How does an antibody grip a surface that mixes oily rings with charges and exposed backbone? This site on a putative pre-16S rRNA nuclease from Bacillota offers an aromatic loop beside the end of a helix. Burying the rings is favorable, but polar groups that lose their water need new partners. All structures and binding outcomes here are computed predictions, not laboratory measurements.

Target sequence: MRILGLDYGSKTIGVAVCDPFGWTAQGIETIERKEENNLVASIARLGEIIDQYKVEKIVLGLPKNMNNTEGERVEKTKQFQNRLIREFDLEVILWDERLSTMGASRALTAADMSAKKQKKVIDKMAAVFILQGYLDCH

Starting antibody Fv, numbered sequentially along each chain: VH: QITLKESGPTLVKPTQTLTLTCTVSGFVDPRVNDNWIRQPPGKALEWLGVISDNDYLEYNAAFMSRLTITKDNSKNQVVLTMNNMDPVDTATYYCARSDSDRPGIYFEYWGQGTLVTVSS VL: DIQMTQSPSSLSASVGDRVTITCKASQDIIHKLAWYQQKPGKAPKLLIYDASTRYTGVPDRFSGSGYGTDFTFTISSLQPEDIATYFCQQYRSAPLTFGQGTKLEIK

Backbone model:
């Protein structure tokens, strides 16, 4: 079964997919959008990825240990979960695991990448860590 | 109750191609992975490969140049083809099933096994 | 490839004894380990998965523990019907690999 891992950010969605047998997660892209609340193009792109990989399940990262805005980010993530369920009719699991991006950022800085390129790679890596955490626990 | 049974030749000459068939009977769950595993006499089991309910394949890299796994859902059969057999390929061959709805592969159901001897 | 090393290779014990078998992985496999029982001339039988979870219908005397690279399988009170070879299997990554087994005999 193909499982999609998502890191839902304010203007980006990091995307990972697992192999057909659920051993490893692989980052495939970061979907960008101009405005936080305009998901039309992002949902369309996710639909293409779901069709391409024959995805049967989605794992969506749920942040831990948020500051005073924790309720807002969690609520936005749950709203996104509901949108994914409506659009794709797939199971969407909230994964209560926040993976650090600190190690990935340090490695990318050593590789002499621009901050914009680093953010795209970091978002994709976060989706990998979310999906891999789910795979490893199941 | 589900039953798996391996069938095919028990004696094969070196360089020949082995074809084994696993026939599944009883209640058939469509959400399974079908595996082939062998056990050389007195040695550890060796995983050969897997085919999913959606026809995805993975082979053990040590054998993949010689292996083909196919299935015929109309007959509830999984077929192993292994080319260029050698005396070191003498083993008991098993088919085994794992759950395709969860990550990871461990084997809930096993066939009884069939001993294949490779000799002149 | 992840190598699985079992110890001991053979073990002799009395009915009622506590039996412990170990399995060591050459790499971190987290909890992705299964234990099997194989009687002579028979197919293996799943006992434990996810390192510590008993499969349906497996008696309480069989248990497993461990995480990472070091795993333990225990029979709390050995019964005559427990004569078999026991082996571990990792499923953290392909190829799936097995321990060479521990032959258990009754004194």
């Amino acid at each position: 079964m193909r499982i999609l891992g998502l890191d839902y950010g304010s203007k980006t969605i990091g995307v990972a997919v697992c192999d057909p047998f659920g051993w490893t997660a692989q980052g495939i892209e970061t979907i960008e959008r101009k405005e936080e609340n305009n998901l039309v193009a992002s949902i369309a792109r996710l639909g293409e990825i779901i069709d391409q990989y024959k995805v049967e399940k989605i794992v969506l990262g749920l942040p831990k240990n948020m500051n005073n805005t924790e309720g807002e980010r969690v609520e936005k993530t749950k709203q996104f979960q509901n949108r994914l369920i409506r659009e794709f009719d797939l199971e969407v699991i909230l994964w209560d695991e926040r993976l650090s991006t600190m190690g990935a950022s340090r490695a990318l800085t050593a590789a002499d990448m621009s901050a914009k390129k680093q953010k795209k790679v970091i978002d994709k890596m976060a989706a990998v860590f979310i999906l891999q955490g789910y795979l490893d626990c199941h | 109750q589900i039953t798996l049974k391996e069938s095919g030749p028990t004696l094969v000459k070196p360089t020949q191609t082995l074809t084994l068939t696993c026939t599944v009977s009883g209640f058939v769950d469509p959400r399974v992975n079908d595996n082939w595993i062998r056990q050389p006499p007195g040695k550890a089991l060796e995983w050969l490969g897997v085919i999913s309910d959606n026809d995805y394949l993975e082979y053990n890299a040590a054998f993949m140049s010689r292996l083909t796994i196919t299935k015929d859902n109309s007959k509830n059969q999984v077929v192993l083809t292994m080319n260029n057999m050698d005396p070191v390929d003498t083993a008991t061959y098993y088919c085994a099933r794992s759950d395709s709805d969860r990550p990871g592969i461990y084997f809930e159901y096993w066939g009884q096994g069939t001993l294949v001897t490779v000799s002149s | 490839d992840i190598q699985m090393t079992q110890s001991p290779s053979s073990l002799s014990a009395s009915v009622g004894d506590r039996v412990t078998i170990t399995c060591k992985a050459s790499q971190d496999i987290i909890h992705k380990l299964a234990w099997y029982q194989q009687k002579p001339g028979k197919a293996p039988k799943l006992l434990i998965y996810d390192a510590s979870t008993r499969y349906t219908g497996v008696p309480d005397r069989f248990s497993g523990s461990g995480y990472g690279t070091d795993f333990t399988f225990t029979i709390s009170s050995l019964q005559p019907e427990d004569i078999a070879t026991y082996f571990c299997q990792q499923y953290r990554s392909a190829p799936l690999t097995f321990g060479q087994g521990t032959k258990l005999e009754i004194k």

## Variant 1

Problem: Light-chain K32 touches target D136 and hydrogen-bonds to the backbone of L135, D136 and H138. What does K32H do?

Solution: It is predicted to bind worse, so lysine stays. No reliable pose emerges, but histidine, shorter and mostly neutral, probably cannot reach several backbone carbonyls as lysine's charged tip can.

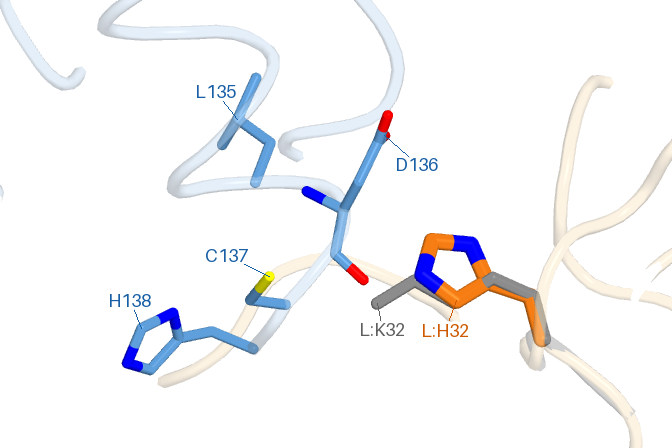
Light-chain K32H, overlaid on the earlier pose near target L135 to H138, with the old side chain gray, the new orange and target residues blue. The close-ups each come from a single predicted structure, whose polar contacts are dashed; the text goes by what most predictions agree on, which may be fewer bonds.

## Variant 2

Problem: Light-chain R92 forms a salt bridge with target D136. How does R92W compare?

Solution: Predicted binding is far worse, and arginine remains. The complex cannot be modelled with confidence, but tryptophan has no charge to offer the aspartate, and its rigid bulk may also fit poorly.

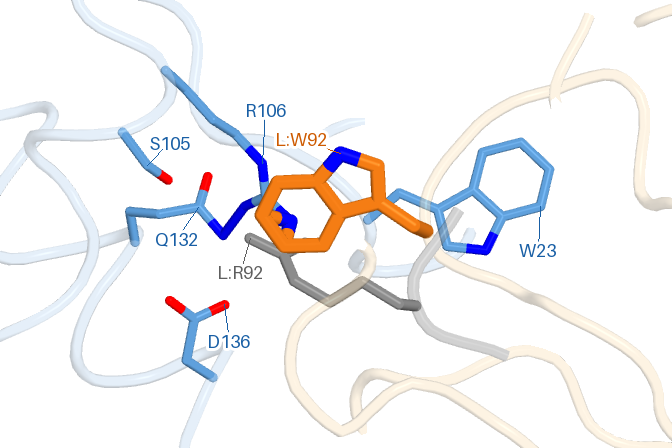
Light-chain R92W with target W23, Q132 and D136.

## Variant 3

Problem: Heavy-chain V50 rests against target F21, and heavy-chain P103 against target G22, L135 and H138. What follows from V50F/P103S?

Solution: The pair is predicted to bind far worse and is dropped. There is no dependable pose. Phenylalanine may crowd target F21, and serine may loosen CDR-H3, but their effects cannot be separated.

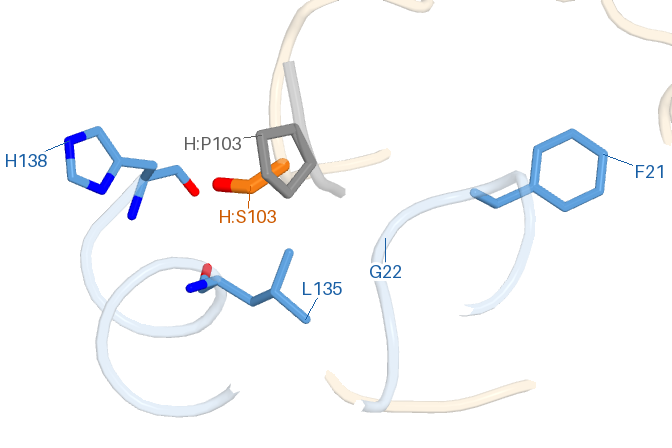
Heavy-chain P103S, overlaid on the earlier pose, with target F21, G22, L135 and H138.

## Variant 4

Problem: Light-chain A94, in CDR-L3, touches target W23. What happens with A94P?

Solution: This variant is predicted to bind better and becomes the best design so far. Proline meets the same tryptophan. Its ring likely sits well against the aromatic face while also stiffening the antibody's loop.

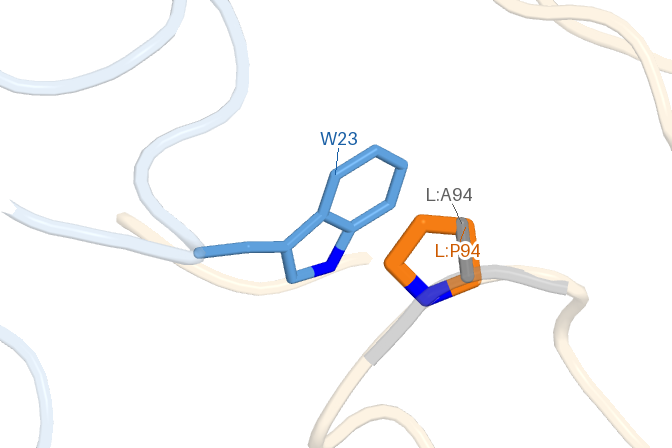
Light-chain A94P beside target W23.

## Variant 5

Problem: Heavy-chain Y56 contacts target P20 and F21, while heavy-chain I105 contacts target F21 and W23. How does Y56V/I105W fare?

Solution: It is predicted to bind worse, so neither mutation is kept. Both positions retain their partners, and the new tryptophan hydrogen-bonds to the backbone of target F21. The contacts leave the decline unexplained, though valine may cover less surface.

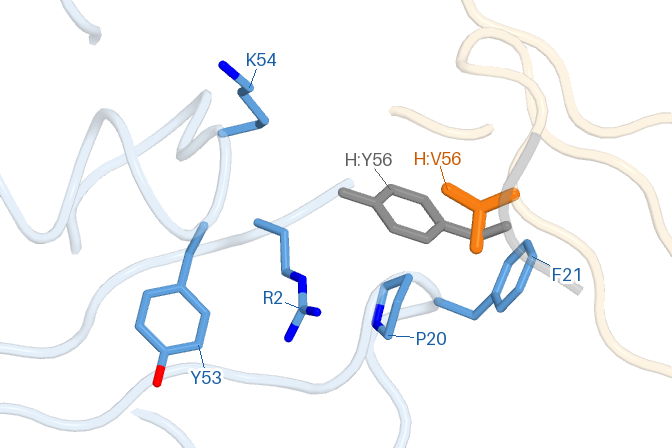
Heavy-chain Y56V with target R2, P20 and F21.

## Variant 6

Problem: Heavy-chain D101, in CDR-H3, lies against target M1. What does lengthening it through D101E do?

Solution: Predicted binding is about the same, and the mutation is left behind. Glutamate keeps the charge and the M1 contact, which may explain the tie, although light-chain H31 and K32 lose hydrogen bonds to the backbone of target D136.

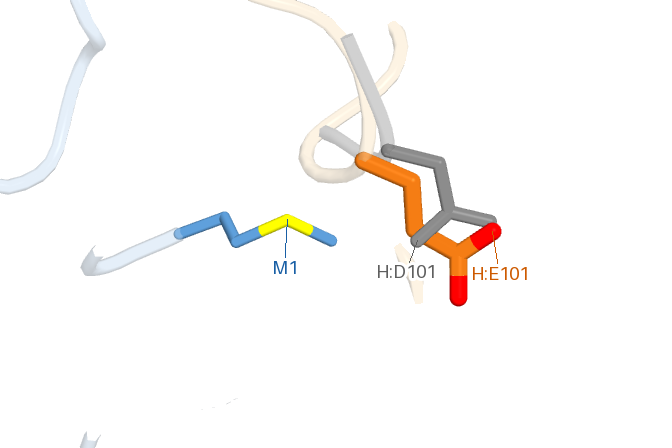
Heavy-chain D101E beside target M1.

## Variant 7

Problem: Heavy-chain D101 touches target M1, and light-chain I30 touches target D136. What comes of changing both, as D101R/I30L?

Solution: The pair is predicted to bind better, and both are carried forward. Each residue keeps its partner, so the contacts offer no explanation. The charge reversal might help, or leucine might fit more comfortably, but neither is tested alone.

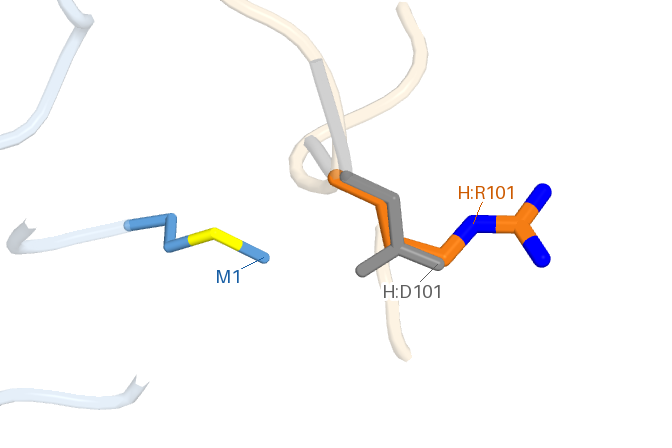
Heavy-chain D101R beside target M1.

## Variant 8

Problem: Light-chain H31 touches target C137 and hydrogen-bonds to the backbone of D136. Where does H31F land?

Solution: Predicted binding is essentially unchanged, so histidine stays. Phenylalanine gives up the bond but leans on both residues, and a backbone hydrogen bond appears between light-chain Y91 and target W23. These changes may cancel.

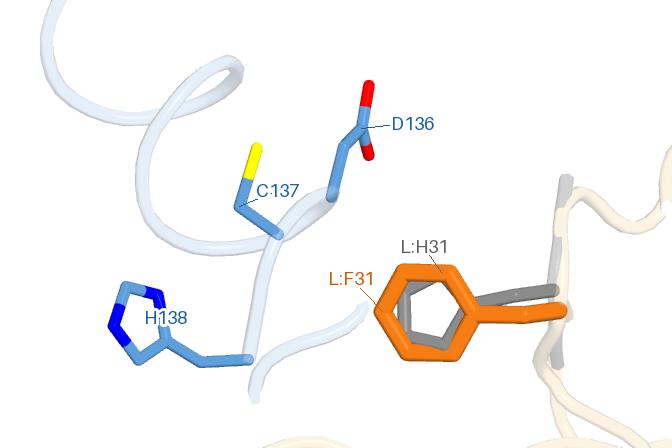
Light-chain H31F with target D136, C137 and H138.

## Variant 9

Problem: Heavy-chain S100 only grazes target M1. What does the larger side chain of S100L bring?

Solution: The variant is predicted to bind far worse and is set aside. Leucine reaches target P20 and bonds backbone to backbone with M1, while light-chain L96 meets target W23. However, heavy-chain R101 and P103 lose contact with target M1 and G22, respectively, and heavy-chain G104 loses its backbone hydrogen bond to target F21. Accommodating leucine probably displaces CDR-H3.

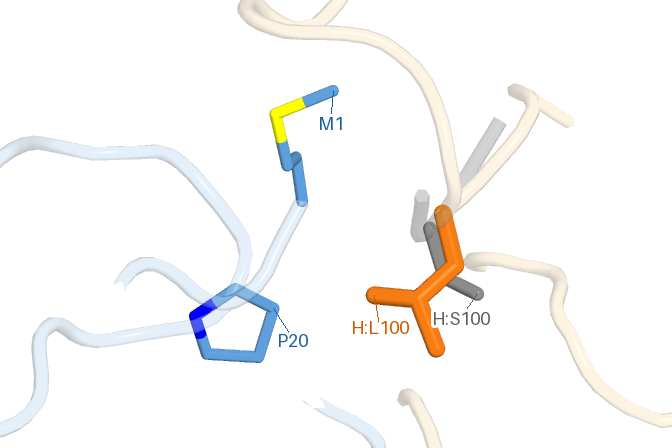
Heavy-chain S100L with target M1 and P20, the earlier binder overlaid on the new pose.

## Variant 10

Problem: Heavy-chain N33 and V50 both border target F21. What is the effect of N33V/V50L?

Solution: Binding is predicted to be far worse, and both mutations are discarded. No trustworthy pose results. As in variant 3, enlarging heavy-chain V50 may crowd the target's ring, but a second mutation again clouds the cause.

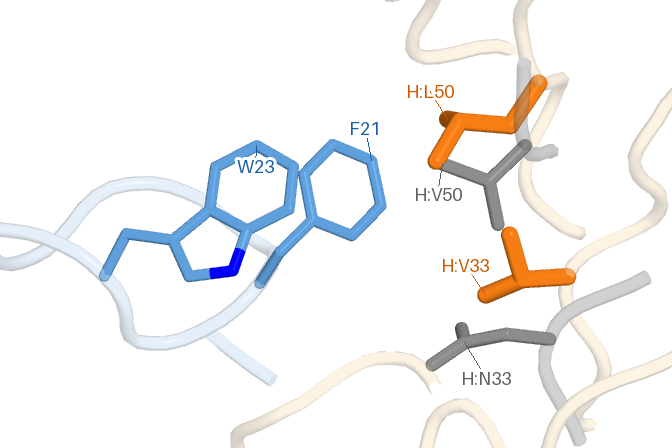
Heavy-chain N33V/V50L with target F21 and W23.

## Variant 11

Problem: Heavy-chain L57 makes only glancing contact with target F21. Does L57F matter?

Solution: It is predicted to bind worse, so leucine stays. Phenylalanine remains peripheral, yet other contacts shift. Heavy-chain D55 and Y56 engage target K54, the former through a salt bridge, and light-chain L96 reaches target W23. Meanwhile heavy-chain Y56 leaves target F21, and heavy-chain G104 and light-chain H31 lose hydrogen bonds to the target backbone. The losses around F21 plausibly outweigh the gains.

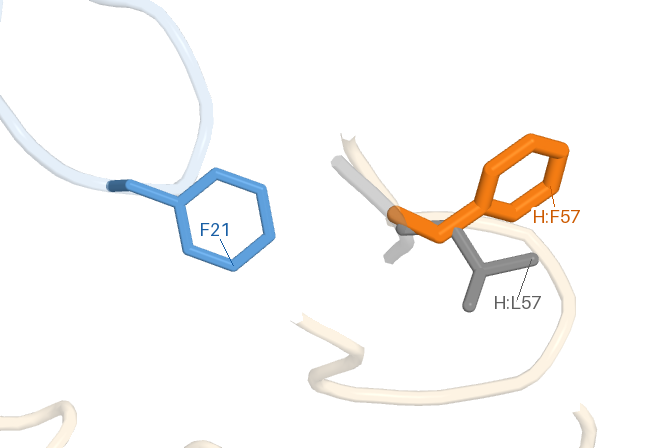
Heavy-chain L57F beside target F21.

## Variant 12

Problem: Heavy-chain S52 adjoins target F21, and heavy-chain Y56 covers target P20 and F21. What does S52F/Y56E do?

Solution: The prediction is far worse binding, and neither mutation is retained. Without a reliable structure, two suspects remain: added bulk beside the target's ring, and a carboxylate against a nonpolar surface.

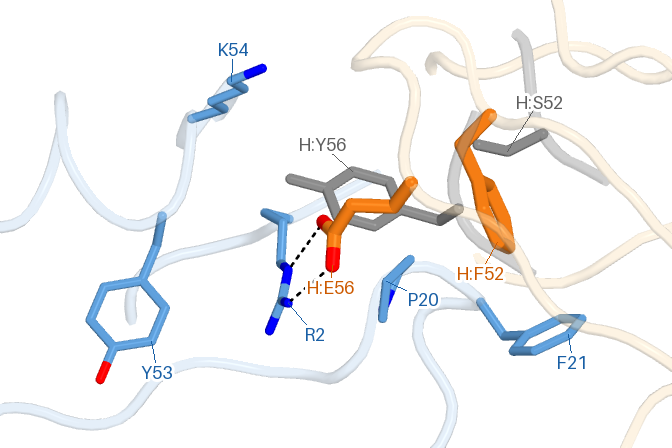
Heavy-chain S52F/Y56E with target R2, P20, F21 and K54.

## Variant 13

Problem: What happens when heavy-chain S52, next to target F21, changes alone through S52Y?

Solution: This too is predicted to bind far worse, and serine stays. The pose is uncertain, but the single mutation suggests that an aromatic ring does not fit here, which could also account for variant 12.

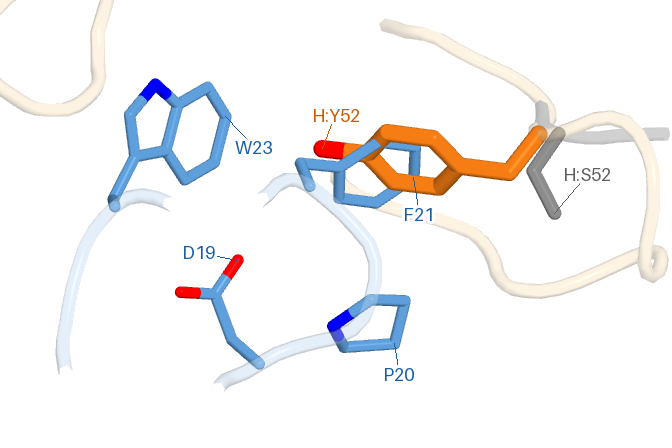
Heavy-chain S52Y, overlaid on the earlier pose, with target D19, P20, F21 and W23.

## Variant 14

Problem: Heavy-chain N54, in CDR-H2, hydrogen-bonds to target E56. How does N54R compare?

Solution: Predicted to bind better, it becomes the best design so far. Arginine forms a salt bridge with the glutamate, and this charge pairing is the likely reason. Light-chain Y91 also gains a backbone hydrogen bond to target W23, though that bond came with no net gain in variant 8.

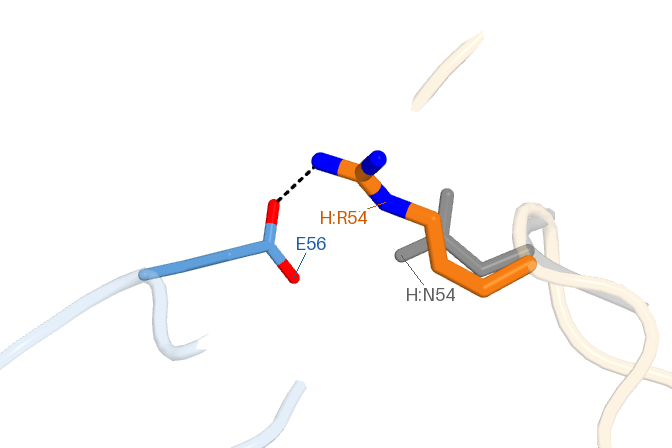
Heavy-chain N54R beside target E56.

## Variant 15

Problem: Heavy-chain N33 contacts target F21, and heavy-chain R54 pairs with target E56. What results from N33S/R54Y?

Solution: The pair is predicted to bind worse and is not adopted. Serine scarcely reaches F21, and tyrosine rests on target K54, with the salt bridge gone. Heavy-chain R101 also leaves target M1, and light-chain Y91 loses its bond to target W23. Either mutation could be responsible.

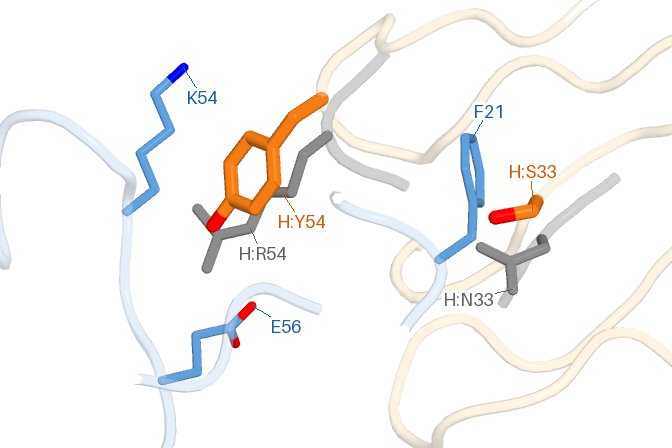
Heavy-chain N33S/R54Y with target F21, K54 and E56.

## What the predictions favor

The best design overall is variant 14, carrying heavy-chain N54R/D101R and light-chain I30L/A94P. It is predicted to bind far better than the start, with moderate confidence in the modelled interface.

Final sequence: VH: QITLKESGPTLVKPTQTLTLTCTVSGFVDPRVNDNWIRQPPGKALEWLGVISDRDYLEYNAAFMSRLTITKDNSKNQVVLTMNNMDPVDTATYYCARSDSRRPGIYFEYWGQGTLVTVSS VL: DIQMTQSPSSLSASVGDRVTITCKASQDILHKLAWYQQKPGKAPKLLIYDASTRYTGVPDRFSGSGYGTDFTFTISSLQPEDIATYFCQQYRSPPLTFGQGTKLEIK

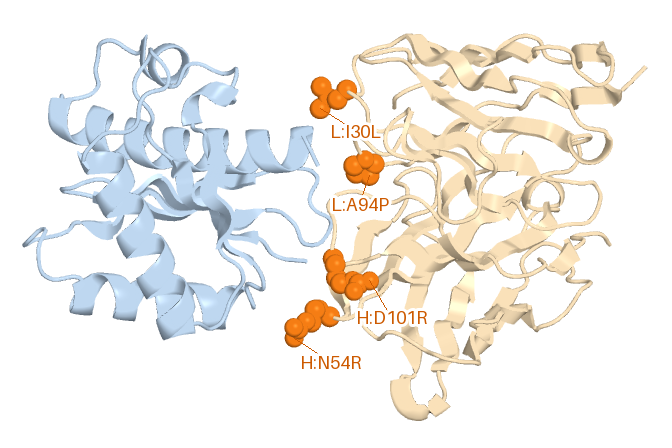
The final complex, with the target pale blue, the binder pale orange and side chains that differ from the start as orange spheres.

The predictions favor a close fit around target F21 and W23. On the heavy chain, that means compact N33, V50 and S52, aromatic Y56 and aliphatic I105, with a small S100 that appears to let P103 and G104 settle against the target loop. On the light chain, it means proline at 94.

Around this core, they favor long, positively charged side chains: heavy-chain R54 for target E56, light-chain R92 for target D136, and light-chain K32 for the backbone at the helix end. Heavy-chain R101 and light-chain L30 are supported only as a pair, while light-chain 31 accepts histidine or phenylalanine. The predictions argue against giving up those charged contacts or adding bulk at heavy-chain 52, 57, 100 and possibly 50.